# A nanobody against a ricin B lectin domain

A lysine on a loop of the target offers a binder a charged tip, a long hydrocarbon stem and a backbone open to hydrogen bonding. The target is a ricin B lectin domain-containing protein from Pseudomonadota, and the binder is a nanobody.

Target sequence: MKNLTAVICLTLAVILGNVGHSHALQKRVVEIYLTNQLDDERGFCVDIKGHKTRAKIDRGLQAHTCYSYQGSISVDQGFDATELTKNKFFLPAFDVCMEAASSNGPTNLRLSPCRDEKLQGFEFQKAGTITPTRNRGLCLTVAGGNSRKGGGGSPVHLMRNLSLQPCGDSLSHLQRWATRDAN

Starting nanobody: QVQLQESGGGLVQAGGSLRLSCAASGNIDDIYAMGWYRQAPGKEREFVASIVFNIGPFYADSVKGRFTISRDNAKNTVYLQMNSLKPEDTAVYYCAVALSSRVDGPKDWDYWGQGTQVTVSS

Modelled complex:
């Protein structure tokens, strides 16, 4: 190796460029997971139906085994952490917000463009429940019973219906949520 | 009623560090968020950092990478570790507490401390 200057320049550029660039440019994104793992060690996350790179936003939301075990949050499970403090459940990769289908319940969830819409308001309660601002008696709820198997994964991914149901202590294992980053 | 007591302010040279503390007392069971704001003379009060229950920490862009917020839930105390301090960090630092899940701006904070002075000399 006859040219120490070239080696030094390459090494310094790679180290400095990678560290500063990656951390300064990204929004904080979190997955929203059920604190009870249920029947899978990966646990269940709020998830857009369909496959990762193509939004199936017209199919809505589900509970799906979390992807964070792979070291990163999947785009269809990634919520903007800042918008949660504004009562908005925003998925930046798809430019949509979680929306209640009705203020009365039980009711379904849908995905719509984010706007000043009261049906898009949800409170992440200190107890871990997620409730519509229009009706705090409803809680984001994973369906009880058996999980459905998805089309892929190793082990195969599991899915459950997700809806707004009456809050209840007997349902706490299906209605308590938390957030985490990829790390 | 919630009472807030800040401590740890003072005078420090640029490049130095300080650790602020804010202890909450009174009716503390409903605290949803704890945070820090600061106000320099002639300026509006600005957000510095917060811890929001179930969602985690948030930082103003001007302090990211230099300041770290943490919470001791057993003591209902929030800490602000301030490293690599600059003269522009000079301000009165206010602790704040929110009881509501919405924490979007200064009006969403329910209780405020009296403030602690931080002065960073060049």

Every structure and outcome here is a computed prediction, untested by experiment. Numbering runs sequentially along each chain, without an antibody scheme. Each trial makes replacements in the nanobody, starting from the incumbent, the best design so far.

## CDR3 and the edge of CDR1

Trial 1. Binder D104 rests against target K86 and forms a salt bridge with it. What does D104G do?

Result: Predicted affinity falls sharply, and no reliable binding pose emerges. Glycine removes the side chain that meets K86 and probably loosens the loop too.

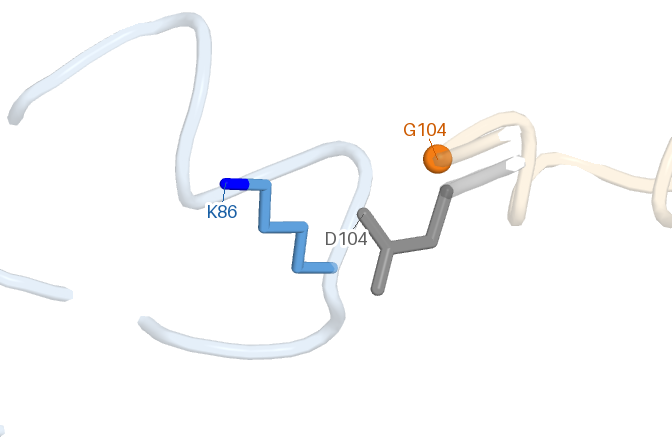
D104G beside target K86, with the old side chain gray, the new residue orange and the target blue. Each close-up shows one of several predicted models, with close polar atoms joined by dashes; the discussion ignores those that don't recur across predictions.

Trial 2. Binder R102 grazes target T85, K86 and N87, while V103 bonds to T85, backbone to backbone. What follows from R102E with V103S?

Result: The variant is predicted to bind far worse, with an uncertain pose. Either charge reversal or the loss of valine's branched shape could be responsible.

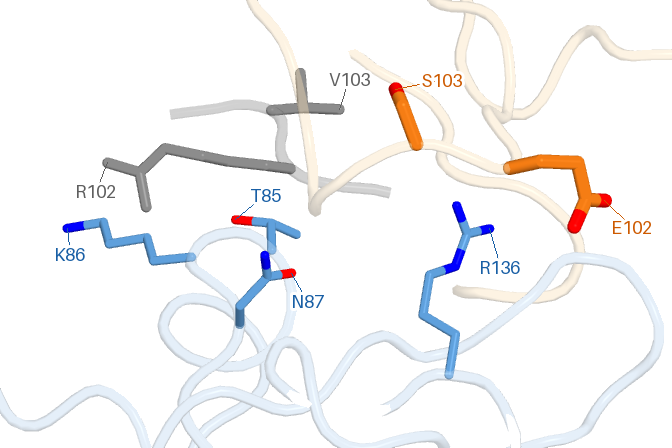
R102E and V103S overlaid on the incumbent's pose, near target T85, K86, N87 and R136.

Trial 3. Binder I28 has no consistent target contact. Does I28Q matter?

Result: Predicted affinity is about the same, so the incumbent stays. Glutamine finds no steady partner either, which likely explains the indifference.

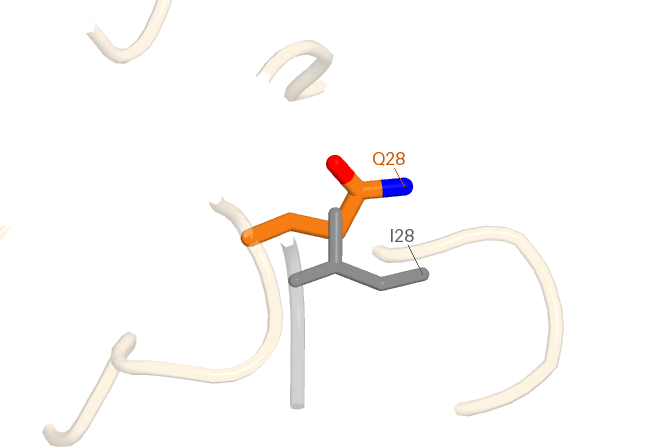
I28Q, with no target residue close enough to draw.

## CDR2 and CDR3 along the target helix

Trial 4. Binder F58 lies against target A81, T82 and T85, V103 bonds to T85, and D104 pairs with K86. How do F58L, V103P and D104N fare together?

Result: The modelled interaction gets much weaker, leaving no trustworthy pose. Proline cannot donate a backbone hydrogen bond and asparagine lacks aspartate's charge, but neither suspect is isolated.

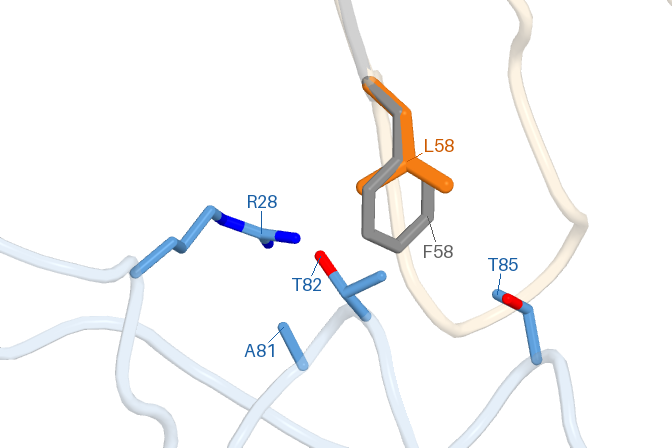
F58L overlaid on the incumbent's pose, near target A81, T82 and T85.

Trial 5. Binder V103 and D104 meet target T85 and K86, while I28 lacks a steady partner. What about I28Q, V103Q and D104Y?

Result: Predicted affinity is far lower, and the pose is unresolved. Since I28Q alone is neutral, the bulkier CDR3 residues probably fit poorly against the helix.

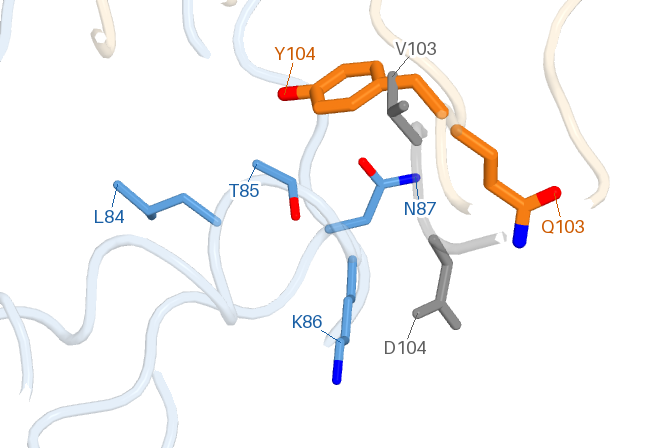
V103Q and D104Y overlaid on the incumbent's pose, near target T85, K86 and N87.

## CDR2 and its neighbors, between helix and loop

Trial 6. The backbone of binder I31 bonds to target K126. Binder N54 touches target F124 and hydrogen-bonds to Q125, K126 and T179. What do I31D and N54Y bring?

Result: Predicted affinity drops steeply, with no dependable pose. Tyrosine may be too large for the space asparagine occupies, though the new acid could also contribute.

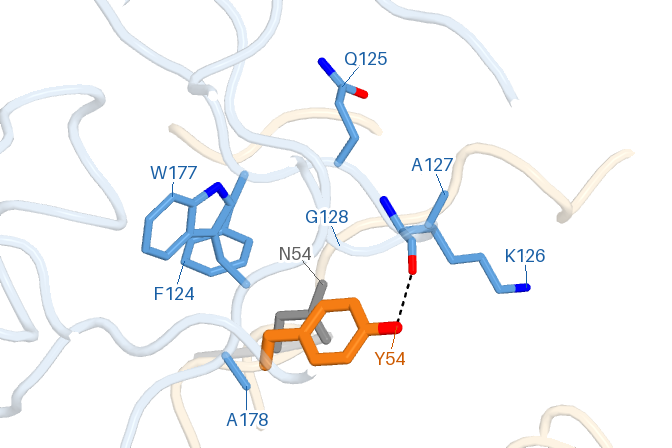
N54Y among target F124, Q125, K126, G128 and W177.

Trial 7. Binder F58 covers target A81, T82 and T85, and R102 brushes T85 through N87. How does F58L with R102D compare?

Result: This pair is predicted to bind much worse and cannot be placed reliably. As in trial 2, position 102 turns acidic, which casts suspicion on that charge without proving the case.

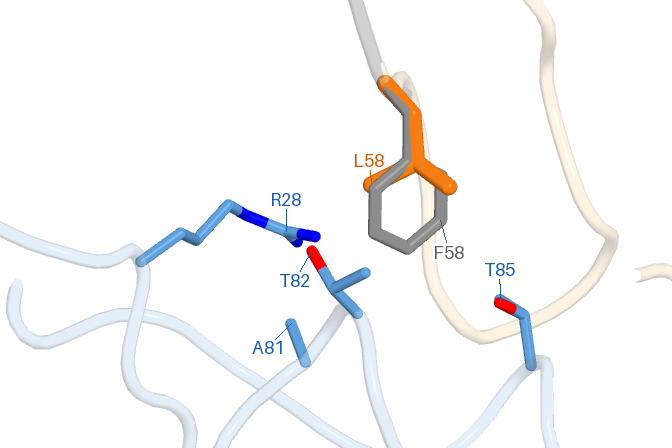
F58L superimposed on the incumbent's pose, beside target R28, A81, T82 and T85.

Trial 8. Binder I55 leans on target L84 and bonds through its backbone to target R28, which binder G56 only skims. What happens with I55V and G56F?

Result: The modelled interaction becomes far weaker, with no settled pose. Valine offers less hydrophobic surface, and phenylalanine may crowd a turn suited to glycine; either could matter.

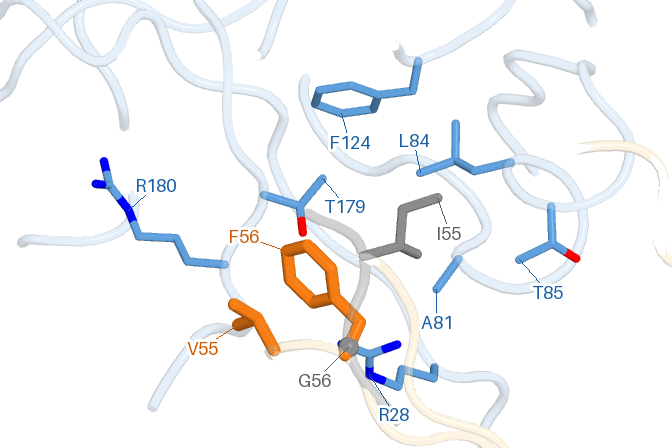
I55V and G56F overlaid on the incumbent's pose, near target R28, L84 and F124.

Trial 9. Binder I55 touches both a leucine and an arginine, target L84 and R28. What does I55E do alone?

Result: Predicted affinity falls a long way, and the pose is uncertain. Despite the nearby arginine, the position seems to need hydrophobic packing, and burying a charge against L84 would be costly.

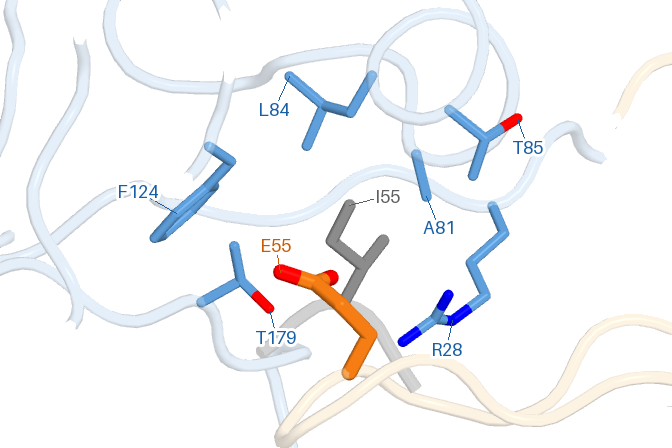
I55E overlaid on the incumbent's pose, near target R28, L84, T85 and F124.

Trial 10. Binder N54 bonds to the target's K126 loop, D104 pairs with target K86, and I28 has no regular contact. What comes of I28T, N54F and D104G?

Result: Predicted affinity is much lower, without a credible pose. D104G does comparable damage alone, so little can be inferred about its companions.

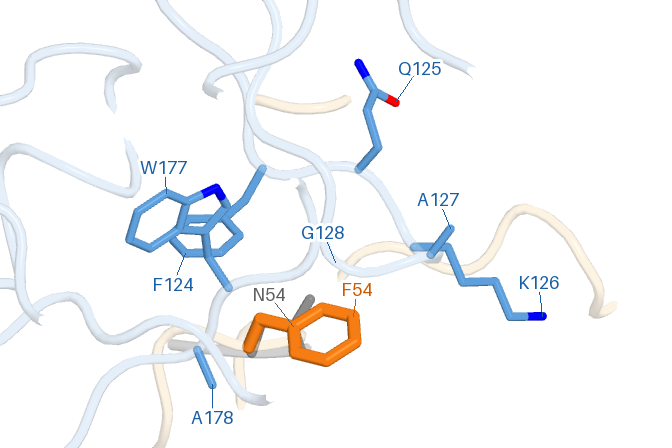
N54F among target F124, Q125, K126, G128 and W177.

## The rim around target K126 and N87

Trial 11. Binder D30 lightly touches target K126, and F58 sits on target A81, T82 and T85. What is the effect of D30L with F58L?

Result: Predicted affinity rises, and this variant becomes the incumbent. L58 keeps those helix contacts, L30 has no steady partner, and binder R71 no longer lies close to K126. Relief of that repulsion between positive charges may help, though neither replacement can claim the credit alone. The losses in trials 4 and 7 now look more attributable to the replacements accompanying F58L.

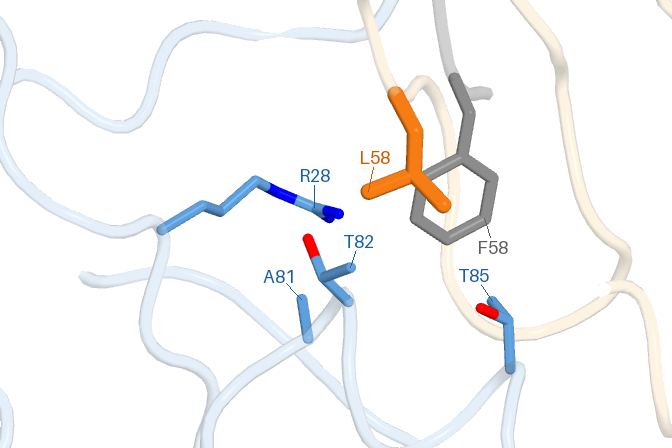
F58L beside target R28, A81, T82 and T85.

Trial 12. Binder I31 hydrogen-bonds to target K126 through its backbone. How does I31E fare?

Result: It is predicted to bind worse. E31 only grazes K126, binder Y32 stops packing there, and binder S101 loses a hydrogen bond to target N87, although binder R102 gains packing on N87. Isoleucine probably holds CDR1 in a useful shape, which an opposite charge near the lysine does not make up for.

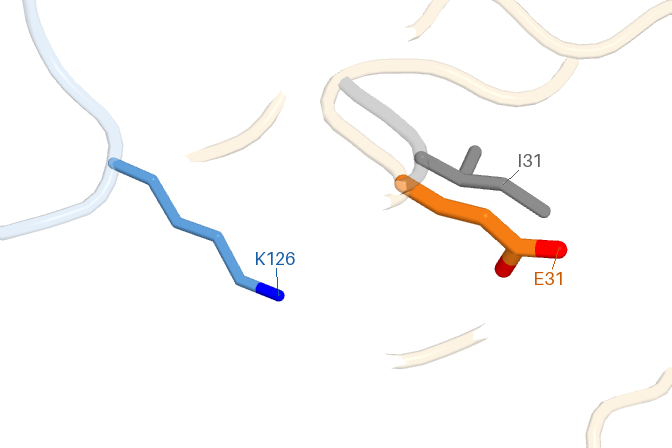
I31E beside target K126.

Trial 13. Binder S101 bonds to target N87 and touches E123, while binder R102 bonds to the backbone of target K86. What do S101N and R102I change?

Result: The modelled interaction gets weaker. The pose shifts, with N101 against E123 and I102 against N87. Binder N54 gains a bond to the target K126 backbone, but Y32 loses its packing on that lysine. Trading CDR3 hydrogen bonds for packing appears unfavorable on this polar patch.

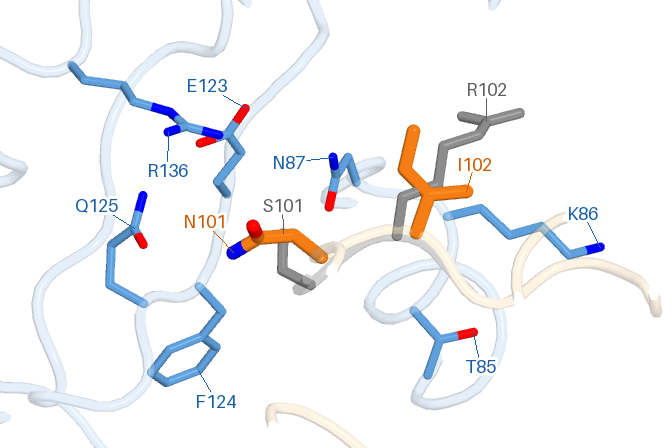
S101N and R102I near target K86, N87 and E123.

## The target segment from F124 to G128

Trial 14. Binder F53 lies against target K126. What does F53Y do?

Result: Predicted affinity is essentially unchanged, and F53 stays. Tyrosine makes the same contact, and its hydroxyl apparently adds nothing.

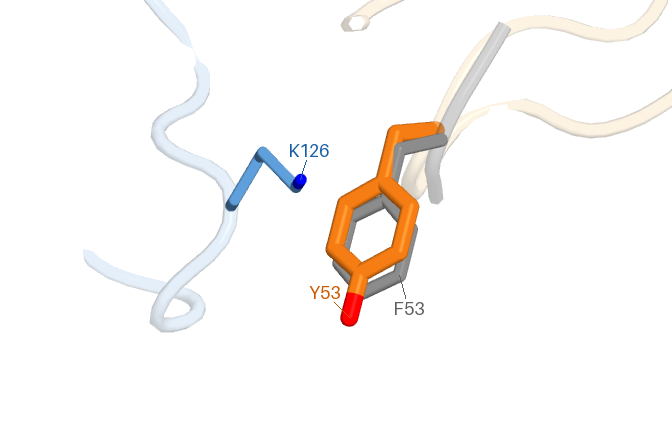
F53Y beside target K126.

Trial 15. In the incumbent, binder N54 touches target F124 and bonds through its backbone to T179. What about N54H?

Result: The modelled interaction gets stronger, and H54 is carried forward. It keeps those contacts, packs against target K126 and hydrogen-bonds to the Q125 and K126 backbones. A compact ring with polar nitrogens plausibly suits a niche lined with backbone. The gain comes even though binder I55 and L58 lose packing on target T85, and D104 loses its salt bridge to target K86. That bridge alone may therefore not explain trial 1.

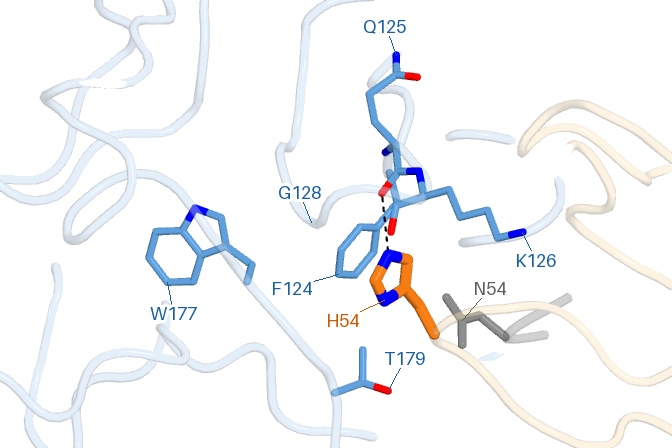
N54H among target F124, Q125, K126, G128 and T179.

Trial 16. Binder D29 bonds through its backbone to target K126. Binder Y32 and H54 both press on target F124 and K126 and bond to that segment's backbone. What follows from D29Y, Y32Q and H54D?

Result: Predicted affinity falls drastically, and no clear pose remains. Removing both rings likely strips packing from this segment, though D29Y may share the blame.

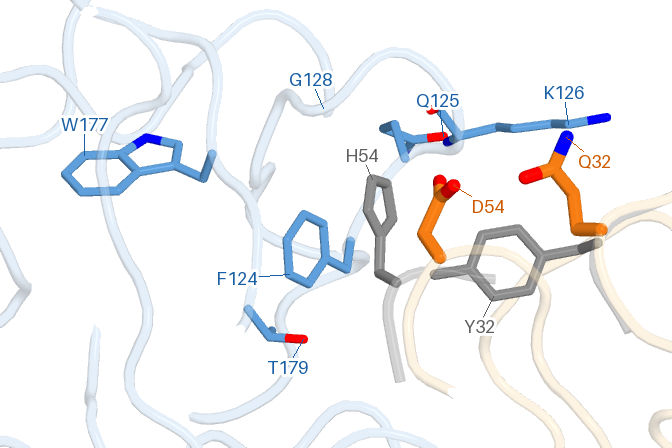
Y32Q and H54D overlaid on the incumbent's pose, near target F124, Q125 and K126.

## Packing at target T85 and F124

Trial 17. Binder V103 rests on target T85, and their backbones share a hydrogen bond. Does V103T alter the prediction?

Result: Predicted affinity holds roughly level, so V103 remains. Threonine keeps the backbone bond, while packing on T85 disappears both here and at binder V52. The bond, supported by a similarly branched residue, seems to matter more than that packing.

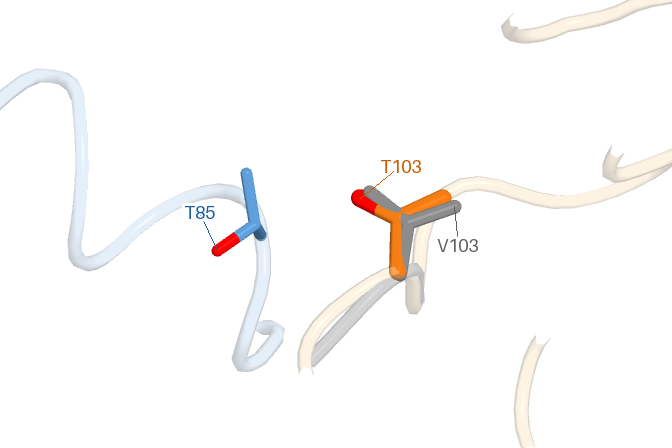
V103T beside target T85.

Trial 18. Binder Y32 touches target F124 and K126 and bonds to the F124 backbone. Binder F53 meets K126, and the P57 backbone bonds to target R28. How do Y32M, F53V and P57T fare?

Result: Predicted affinity is higher, and all three replacements are kept. M32 lies along target F124, Q125 and K126, V53 still meets K126, and T57 retains the R28 bond. H54 gains packing and a hydrogen bond at target G128, plus a backbone-to-backbone bond with T179. Meanwhile, binder I55 leaves target A81, and S101 and R102 lose their bonds to target N87 and K86. Slimmer neighbors may let H54 settle deeper, but the individual contributions are unknown.

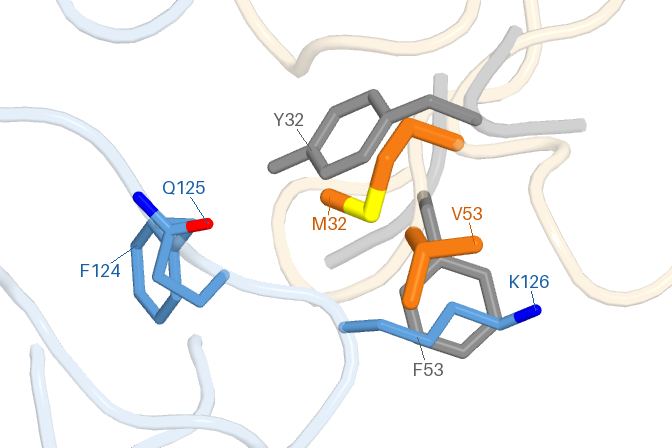
Y32M and F53V beside target F124, Q125 and K126.

## The whole interface

The best design carries D30L, Y32M, F53V, N54H, P57T and F58L. It is predicted to bind far better than the start, with a confidently modelled interface.

Final nanobody: QVQLQESGGGLVQAGGSLRLSCAASGNIDLIMAMGWYRQAPGKEREFVASIVVHIGTLYADSVKGRFTISRDNAKNTVYLQMNSLKPEDTAVYYCAVALSSRVDGPKDWDYWGQGTQVTVSS

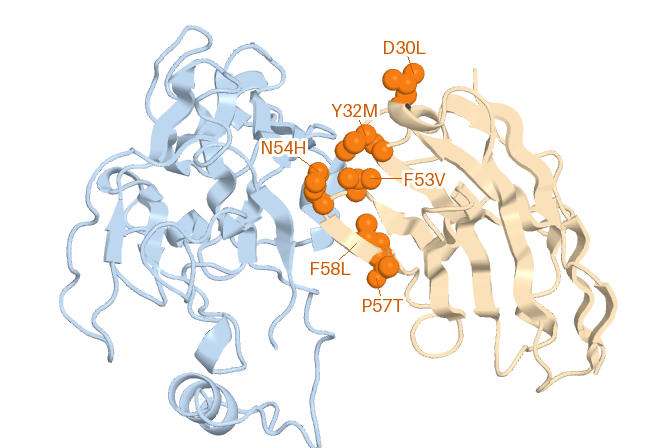
The final complex, with the target pale blue, the binder pale orange and side chains that differ from the start as orange spheres.

The predictions favor a binder that combines packing with hydrogen bonds to the target backbone from F124 to G128. Histidine at binder position 54 does both. Around it, they favor hydrophobic side chains: isoleucine at 55 against target L84, isoleucine at 31 where the backbone meets K126, and packing residues at 32, 53 and 58, which need not be aromatic. In CDR3, they favor valine or threonine at 103, with its backbone bond to target T85, and aspartate at 104 against K86.

The clearest things to avoid are glutamate at 31 or 55 and glycine at 104. Acids at 102, and large aromatics or aspartate at 54, also accompany much lower predicted affinity, but only appear alongside other replacements, so the case against them is less certain.